# Nanobody mutations on a helical face of a folate-pathway kinase

The binder covers a mostly helical patch of 2-amino-4-hydroxy-6-hydroxymethyldihydropteridine diphosphokinase from Chloroflexota, where aromatic and small nonpolar side chains lie among charged ones. All structures and binding changes described here are computed predictions, and none has been observed experimentally.

Target sequence: MATIYISLGSNQGDLLYNLQRAKEVLQHRQWVVLDVCSPIYVSEPWGKINQPWFLNQVCRAQTELSPRALIRFFRAIEYDMGRRHDEEERWGPRIIDIDLLDYDGRVEKDHIVEVPHPRLHERRFVLVPLNDIAPDWRHPVLGKTAAELLAACPDTSKVHPL

Starting nanobody (VHH): DVQLVESGGGVVQPGGSLRLSCVASGYPLELLDIGWYRQAPGKEREKVAHIDLGGSTKYADSAKGRFTISRDESKNTVYLQMNSLRPEDTAAYYCRADKFVGDPHYWGQGTLVTVSS

The predicted pose of the binder on its target:
């Protein structure tokens, strides 16, 4: 049983439904058990490009899946949720993003797995909700807490509670 | 939809070996939960081997030490290597794949294995 942190994001379609559905599918087989989730946050795209805003959320969970199996499970959820159930089944854009932020404090990198997430400390849309549920979480490479990472984060993108 | 086609079955003497193949199409193999099942005449279908998303394998007691499940993602194919075959291994062998959203499952049409002298 490992403690993990995951990031959920959506900026296409019914954003709240997408987040709720992803959490339902994650837990449906008891492979991932969410124990706490942050409030849902609204984040604007970084930079000056006019893009749809995001809903973002971070959850802490427990799993017996290996990091590799877990990542593939996330990709399967993203793959299936991105498919439309209208009369023409086709590859649609991804409507949900599910990222592994931390896996029991491990530091691993291969062609499938990279933990801790390589950019989590640069992203306010991750750090704000992570700080909400786990301000004392310590980055296994950088040695800083979520609160310290947020305070030092160079990202100036706006992130607000929904 | 996922389509599964098994091959590699045949007639073999006791102690022999066969390698079964299951080719998946319409979905990336690495995103599926896949196993091998078999059904002997007059018996219920039973799971023989399973490979999870992370590559971990499980086997029925009757198959442990003799059968090996593996996958080749570049060929979208799952294999069942069957060694030290016995007459009680005679059955139709089926590949099964499961998705996770909506929980639909898919079966191949099967391939026949006969172990006899």
């Amino acid at each position: 049983m490992a403690t993990i942190y995951i990031s959920l994001g959506s900026n296409q379609g019914d954003l709240l439904y997408n987040l709720q559905r992803a959490k339902e599918v994650l837990q449906h087989r008891q492979w991932v058990v969410l124990d706490v989730c942050s409030p849902i946050y609204v984040s604007e795209p970084w930079g000056k490009i006019n893009q749809p805003w995001f809903l973002n959320q971070v959850c802490r969970a427990q799993t017996e899946l290996s990091p590799r199996a877990l990542i593939r499970f996330f990709r399967a959820i993203e793959y299936d949720m991105g498919r439309r159930h209208d009369e023409e089944e086709r590859w649609g854009p991804r409507i949900i993003d599910i990222d592994l932020l931390d896996y029991d404090g491990r530091v691993e990198k291969d062609h499938i797995v990279e933990v801790p997430h390589p950019r989590l400390h640069e992203r306010r849309f991750v750090l704000v909700p992570l700080n909400d549920i786990a301000p004392d979480w310590r980055h296994p490479v950088l040695g800083k807490t979520a609160a310290e990472l947020l305070a030092a984060c160079p990202d100036t993108s706006k992130v607000h509670p929904l | 939809d996922v389509q599964l086609v098994e091959s590699g079955g045949g007639v073999v003497q006791p102690g022999g070996s066969l390698r079964l193949s299951c080719v998946a199409s319409g979905y990336p193999l690495e995103l599926l939960d896949i196993g091998w099942y078999r059904q002997a005449p007059g018996k219920e279908r039973e799971k023989v081997a399973h490979i999870d998303l992370g590559g971990s394998t499980k086997y029925a007691d009757s198959a442990k030490g003799r059968f090996t499940i593996s996958r080749d993602e570049s060929k979208n194919t799952v294999y069942l290597q069957m060694n030290s075959l016995r007459p009680e291994d005679t059955a139709a062998y089926y590949c099964r794949a499961d998705k996770f959203v909506g929980d639909p499952h898919y079966w191949g049409q099967g391939t026949l294995v006969t172990v006899s002298s």

Numbering is sequential along each chain and follows no antibody scheme. At the start, the binder's CDR1 lies along target R72, R75, A76, Y79 and D80, and CDR2 meets target A69, R72 and F73. CDR3 reaches from that helix to target V25, H28 and the loop residues R29 and W31. Mutations are always in the binder, and each mutant is compared with its parent, the best design so far.

## E to S at position 30, L to Y at 31, G to K at 54

This mutant comes out behind in the prediction. Binder S30 only grazes target R72, where the longer, acidic glutamate rested, while binder Y31 keeps the leucine's partners. In CDR2, K54 reaches target L65, and neighbouring L53 loses target F73 and its backbone hydrogen bond to R72. A weaker hold around that arginine may be the cost.

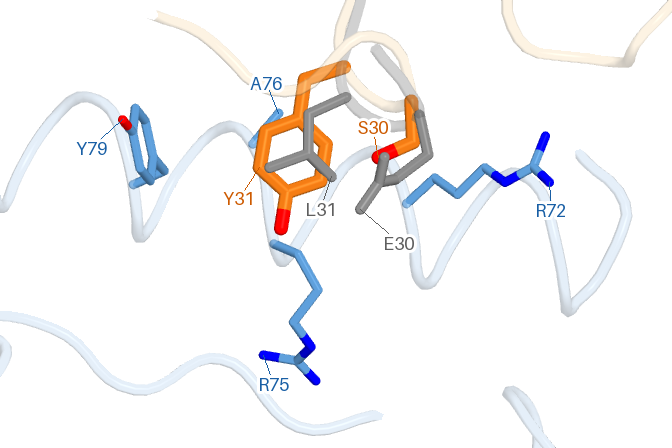
L to Y at 31 and E to S at 30 with target R72, R75, A76 and Y79; old side chains are gray, new ones orange and target residues blue. These views use one predicted model apiece and draw its polar contacts as dashes; the text follows the consensus of the predictions, so the two can differ.

## L to Y at position 31, L to K at 53, G to L at 54

The prediction puts this mutant far behind, and its pose shifts. Binder Y31 holds the same helical contacts, but K53 leaves target A69, R72 and F73 for W31, which binder L54 also meets. A lysine plausibly suits a nonpolar spot beside an arginine poorly.

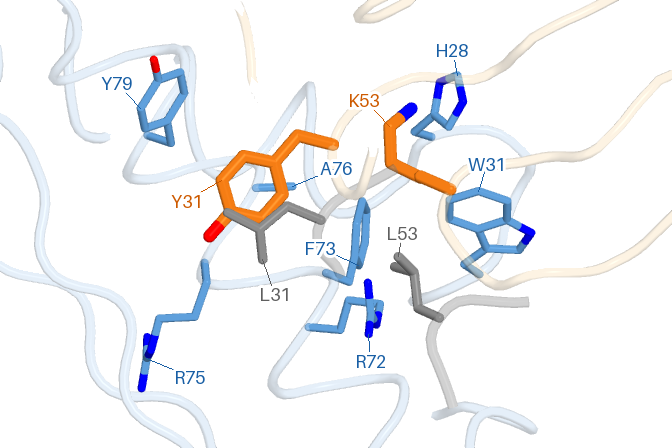
L to Y at 31 and L to K at 53, with target W31, R72, F73 and Y79 among the residues drawn.

## D to I at position 33, F to V at 100

This pair comes out ahead in the prediction and becomes the parent. Binder position 33 trades a salt bridge with target R29 for nonpolar contact with target W31. In CDR3, V100 keeps target W31 and F73, lets go of A76 and makes a backbone hydrogen bond to R29, while binder V101 gains target I77. Compact branched side chains may fit this aromatic patch more closely, though neither mutation is tested alone.

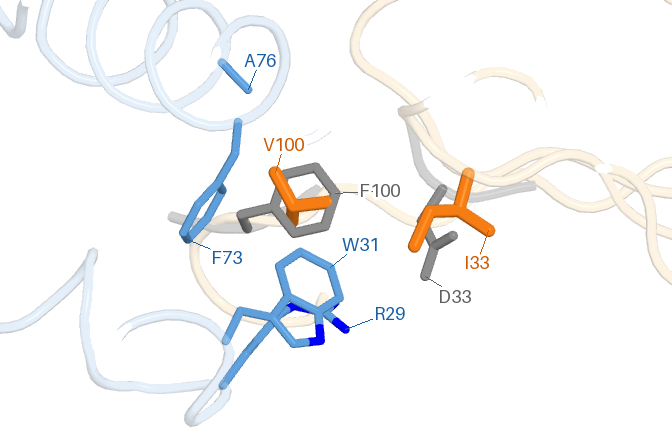
F to V at 100 and D to I at 33, beside target R29, W31, F73 and A76.

## Y to R at position 27, L to V at 53, K to R at 99

Here the mutant falls far behind in the prediction. Binder R27 stays against target Y79 and turns a hydrogen bond with D80 into a salt bridge, but both new arginines sit near the positive target R83. The shorter binder V53 no longer reaches target A69, and binder P28 loses target Y79. Repulsion and thinner packing may outweigh the new charge pair.

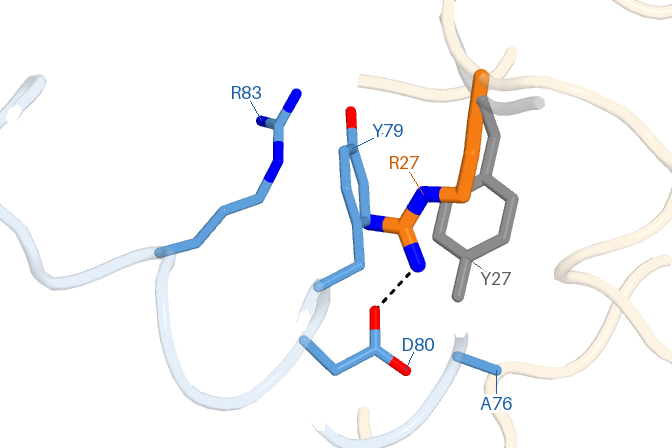
Y to R at 27 with target A76, Y79, D80 and R83.

## E to F at position 30, K to N at 99, V to F at 100

The mutant comes out far behind in the prediction, with no reliable pose. In the parent, binder E30 lies against target R72, and the backbones of 99 and 100 bond to target R29. The starting design accommodates F100, so that ring is not an obvious cause by itself.

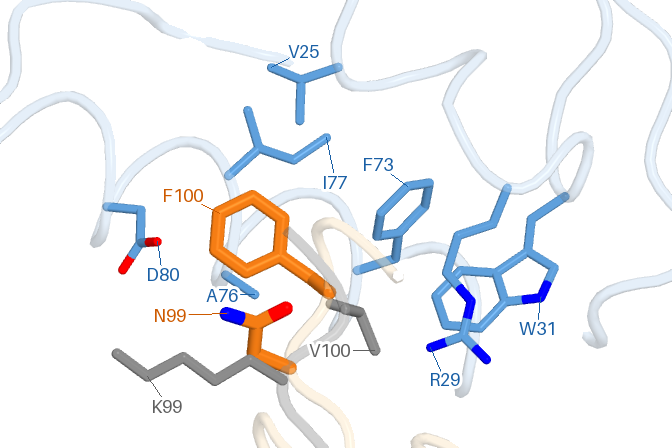
V to F at 100 and K to N at 99, with target R29, W31 and F73 among the residues drawn.

## Y to L at position 27, E to Q at 30, L to A at 53

In the prediction this combination lands far behind and cannot be placed with confidence. It removes the hydroxyl available to target D80, the negative charge beside target R72 and most of the side chain covering target A69 and F73. Weakening these together may leave too little to hold the binder on the helix.

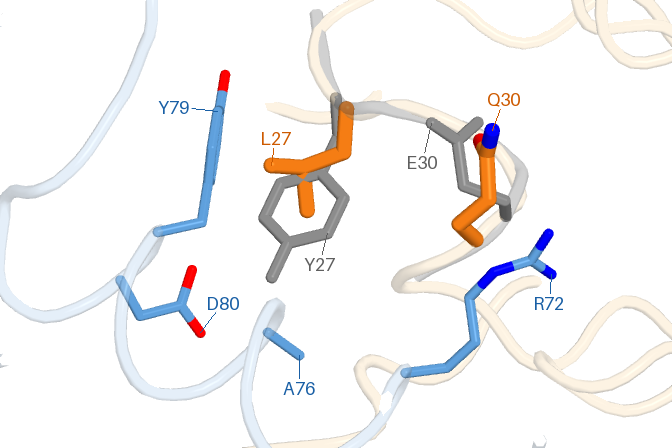
Y to L at 27 and E to Q at 30, laid onto the parent's pose, with target R72, A76, Y79 and D80.

## G to V at position 26, G to M at 54, V to I at 100

These mutations leave the design far behind in the prediction. Binder V26 only brushes the target, while M54 reaches target L65 and S66, which the glycine at most grazed. Binder I100 keeps target F73 and gains A76, but loses W31 and the backbone bond to R29. Binder I33 also leaves target W31, suggesting that the added bulk disturbs the fit around that loop.

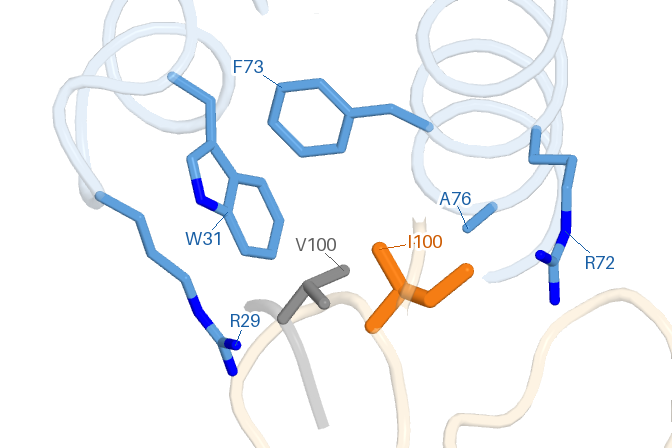
V to I at 100 among target R29, W31, R72, F73 and A76.

## P to I at position 28, G to Y at 54, D to Q at 103

Far behind in the prediction, this mutant has no dependable pose. It gives up the rigid proline against target Y79 and the charge that pairs with target R29. It also puts a ring where the binder's glycine skims target S66, R68 and A69, so crowding is one possible cause.

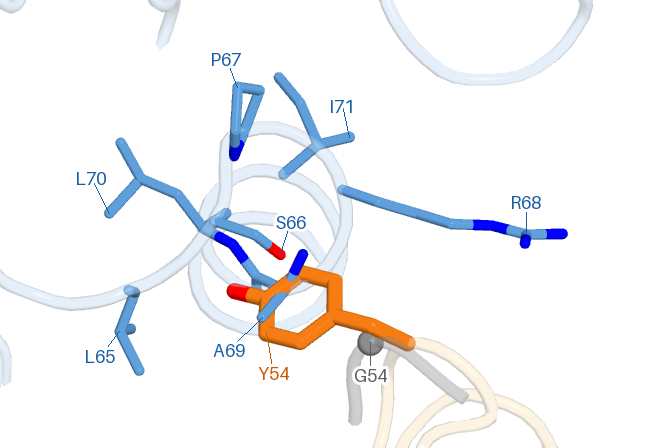
G to Y at 54, laid onto the parent's pose, beside target L65 through I71.

## P to V at position 28, L to Y at 31

This pair comes out far behind in the prediction. Binder V28 still meets target Y79, and binder Y31 keeps target R75, A76 and Y79, losing only R72. So small a contact change does not explain so large a drop, though proline may help hold CDR1 in shape.

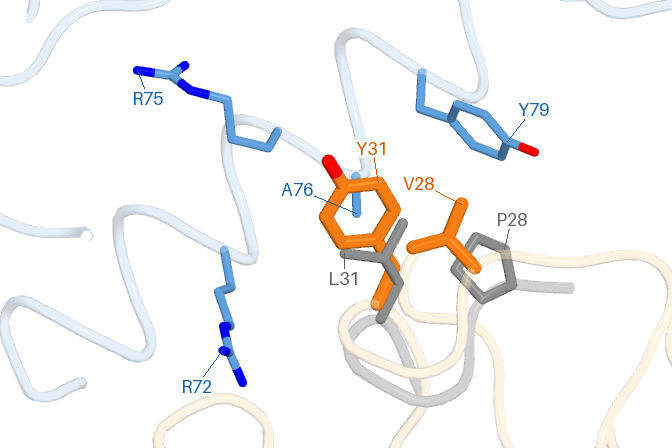
L to Y at 31 and P to V at 28, along target R72, R75, A76 and Y79.

## Y to M at position 27, P to V at 28, G to L at 54

The prediction leaves this mutant far behind, its placement uncertain. In the parent, binder Y27 and P28 both rest against target Y79, and methionine cannot reproduce the tyrosine's hydrogen bond to target D80. The leucine also adds bulk at the close CDR2 approach.

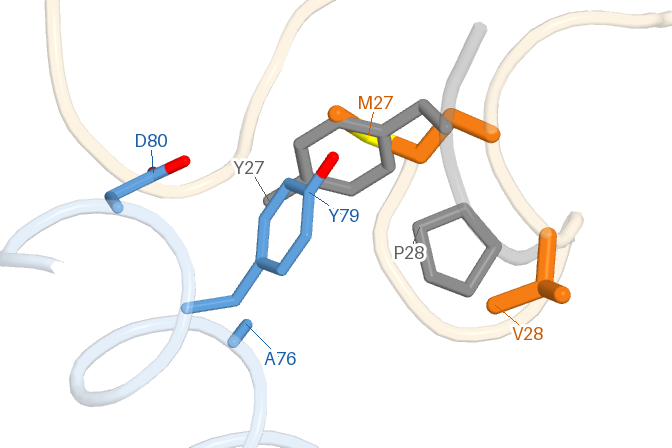
Y to M at 27 and P to V at 28, near target A76, Y79 and D80.

## P to G at position 28, L to V at 53, G to W at 54

This mutant ends up far behind in the prediction and yields no trustworthy pose. Glycine may loosen CDR1 beside target Y79, valine offers less reach toward target A69, and tryptophan demands room where the parent has no side chain. Their effects cannot be separated.

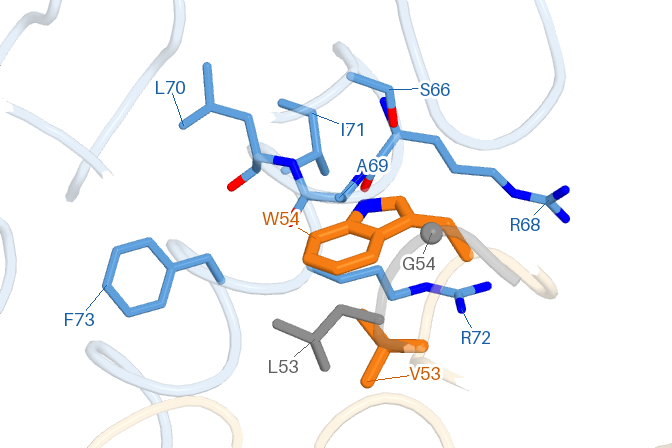
G to W at 54 and L to V at 53, laid onto the parent's pose, with target A69, R72 and F73 among the residues drawn.

## G to L at position 26, Y to N at 27, L to I at 31

The mutant comes out behind in the prediction, in a shifted pose. None of the new residues keeps a steady target contact, whereas binder Y27 and L31 covered the helix from target R72 to D80. Binder L32 now meets target W31 and L65, which apparently does not compensate.

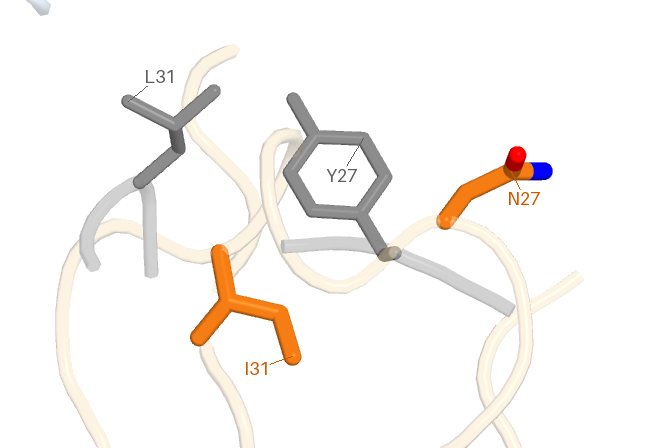
L to I at 31 and Y to N at 27, with the parent laid onto the new pose and no target residue close enough to draw.

## Y to R at position 27, L to Y at 53, D to N at 103

This set trails far behind in the prediction. Binder R27 again pairs with target D80, and Y53 extends the leucine's contacts to target W31 and A76. Binder N103 drops the salt bridge to target R29, although binder D98 takes it up. Binder P28 loses target Y79 and binder V100 its backbone bond to target R29, so the gains may come at the expense of neighbouring contacts.

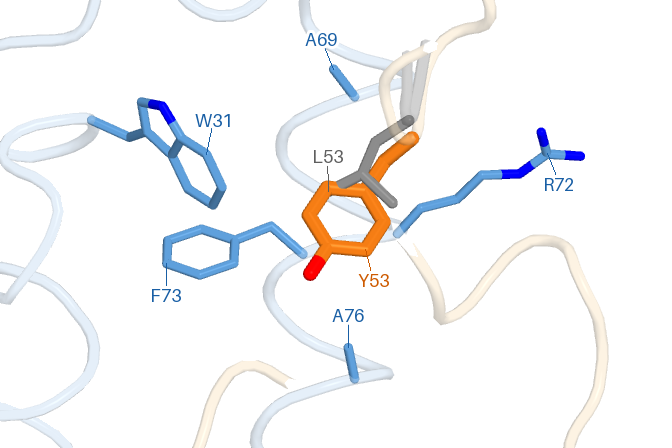
L to Y at 53 against target W31, A69, R72, F73 and A76.

## K to R at position 99, G to I at 102, H to D at 105

The prediction puts this mutant ahead, and all three CDR3 mutations carry forward. Binder R99 exchanges a backbone bond to target R29 for a salt bridge with target D80, despite nearby R83. Binder I102 just grazes target D80, binder D105 makes no steady contact, and binder D98 gains a salt bridge to target R29. Better charge pairing is a plausible reason, but R99 also appears in an earlier losing mutant and cannot take sole credit.

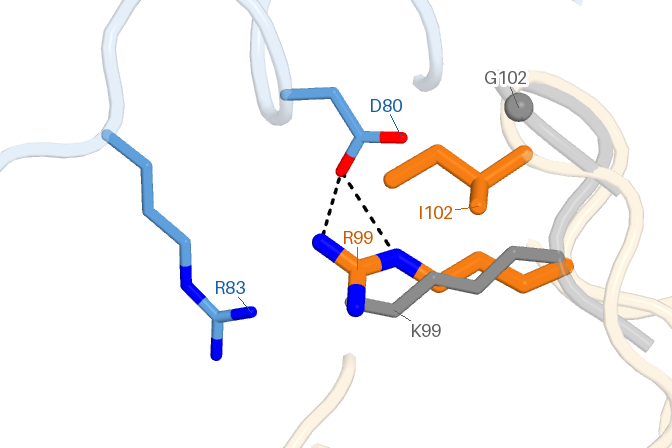
K to R at 99 and G to I at 102, beside target D80 and R83.

## E to D at position 30, L to I at 31, L to Y at 53

Against the new parent, this mutant comes out far behind in the prediction. Binder D30 stays on target R72, but binder I31 loses it. Binder Y53 again spreads onto target W31 and A76, while binder V100 loses its backbone bond to target R29 and binder V101 loses target A76. The larger ring may compete with CDR3 for the same surface.

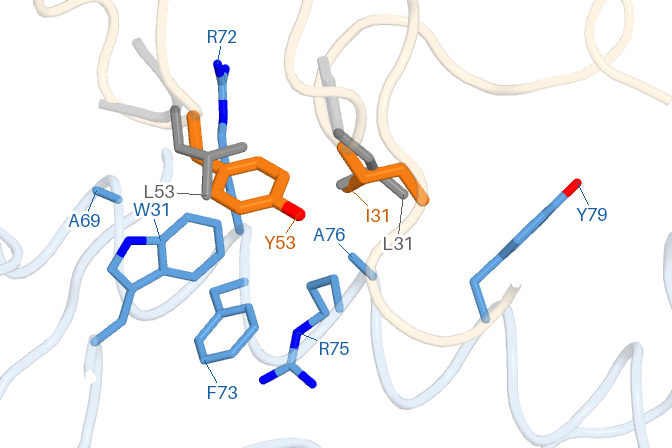
L to Y at 53 and L to I at 31, with target W31, R72, F73 and A76 among the residues drawn.

## Y to R at position 27, V to A at 101

This pair finishes behind in the prediction. Binder A101 retains only target I77, where valine also reached V25, A76 and D80. Binder R27 forms a salt bridge with target D80 as binder R99 loses its own. The mutant seems to underfill a nonpolar spot while merely moving a charge pair.

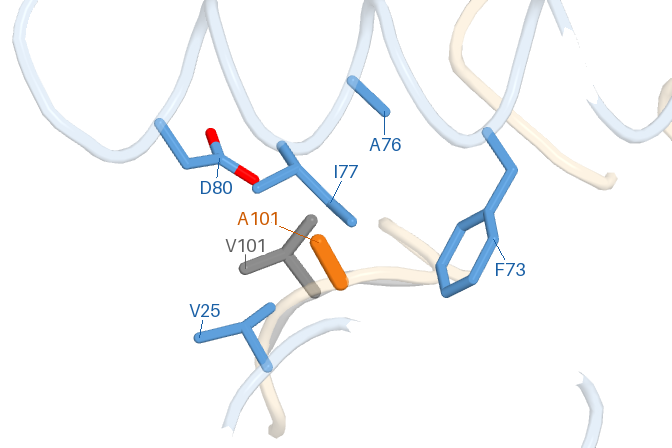
V to A at 101 among target V25, F73, A76, I77 and D80.

## I to M at position 34, D to G at 103, P to V at 104

This mutant comes out ahead in the prediction and becomes the parent. Binder G103 gives up the aspartate's hydrogen bond to target H28 and only brushes R29, while binder positions 34 and 104 have no steady contact before or after. The contacts do not explain the gain; a change in CDR3 flexibility is one possibility.

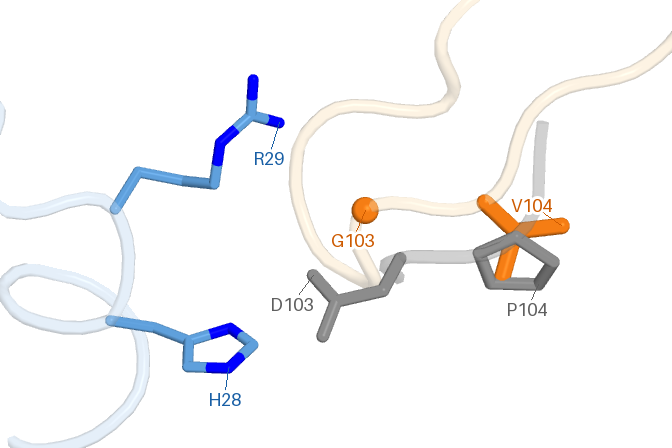
D to G at 103 and P to V at 104, near target H28 and R29.

## The resulting design

This last parent is the best overall. It comes out far ahead of the start in the prediction, with a confidently modelled interface, and carries I33, M34, R99, V100, I102, G103, V104 and D105.

Final sequence: DVQLVESGGGVVQPGGSLRLSCVASGYPLELLIMGWYRQAPGKEREKVAHIDLGGSTKYADSAKGRFTISRDESKNTVYLQMNSLRPEDTAAYYCRADRVVIGVDYWGQGTLVTVSS

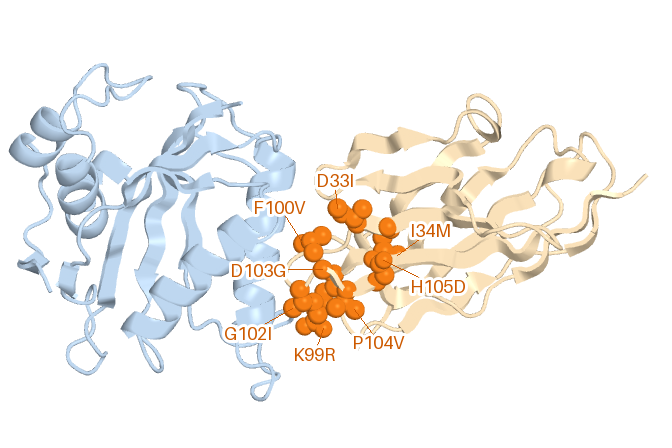
The final complex, with the target pale blue, the binder pale orange and side chains that differ from the start as orange spheres.

## What the target wants from a binder

Because every mutant combines mutations, these preferences are inferences. Along the target helix, the predictions favor the original contacts: binder Y27 as a ring and hydrogen-bond donor for target Y79 and D80, rigid P28 against target Y79, acidic E30 beside target R72, and leucines at 31 and 53 over target A76 and F73 respectively. The binder's framework E73 also pairs with target R72.

Around target V25, W31, F73 and I77, they favor compact, branched nonpolar residues: binder I33, V100 and V101. Complementary charges flank these, with binder D98 at target R29 and binder R99 at target D80. An acid at binder position 103 appears dispensable.

The predictions argue against replacing binder G54 with a long or bulky residue, putting arginine at 27, or altering 28, 30, 31 or 53, since every mutant that does so comes out behind. They also caution against shrinking binder V101, and against trusting a new salt bridge or a broader contact when neighbouring residues lose their hold.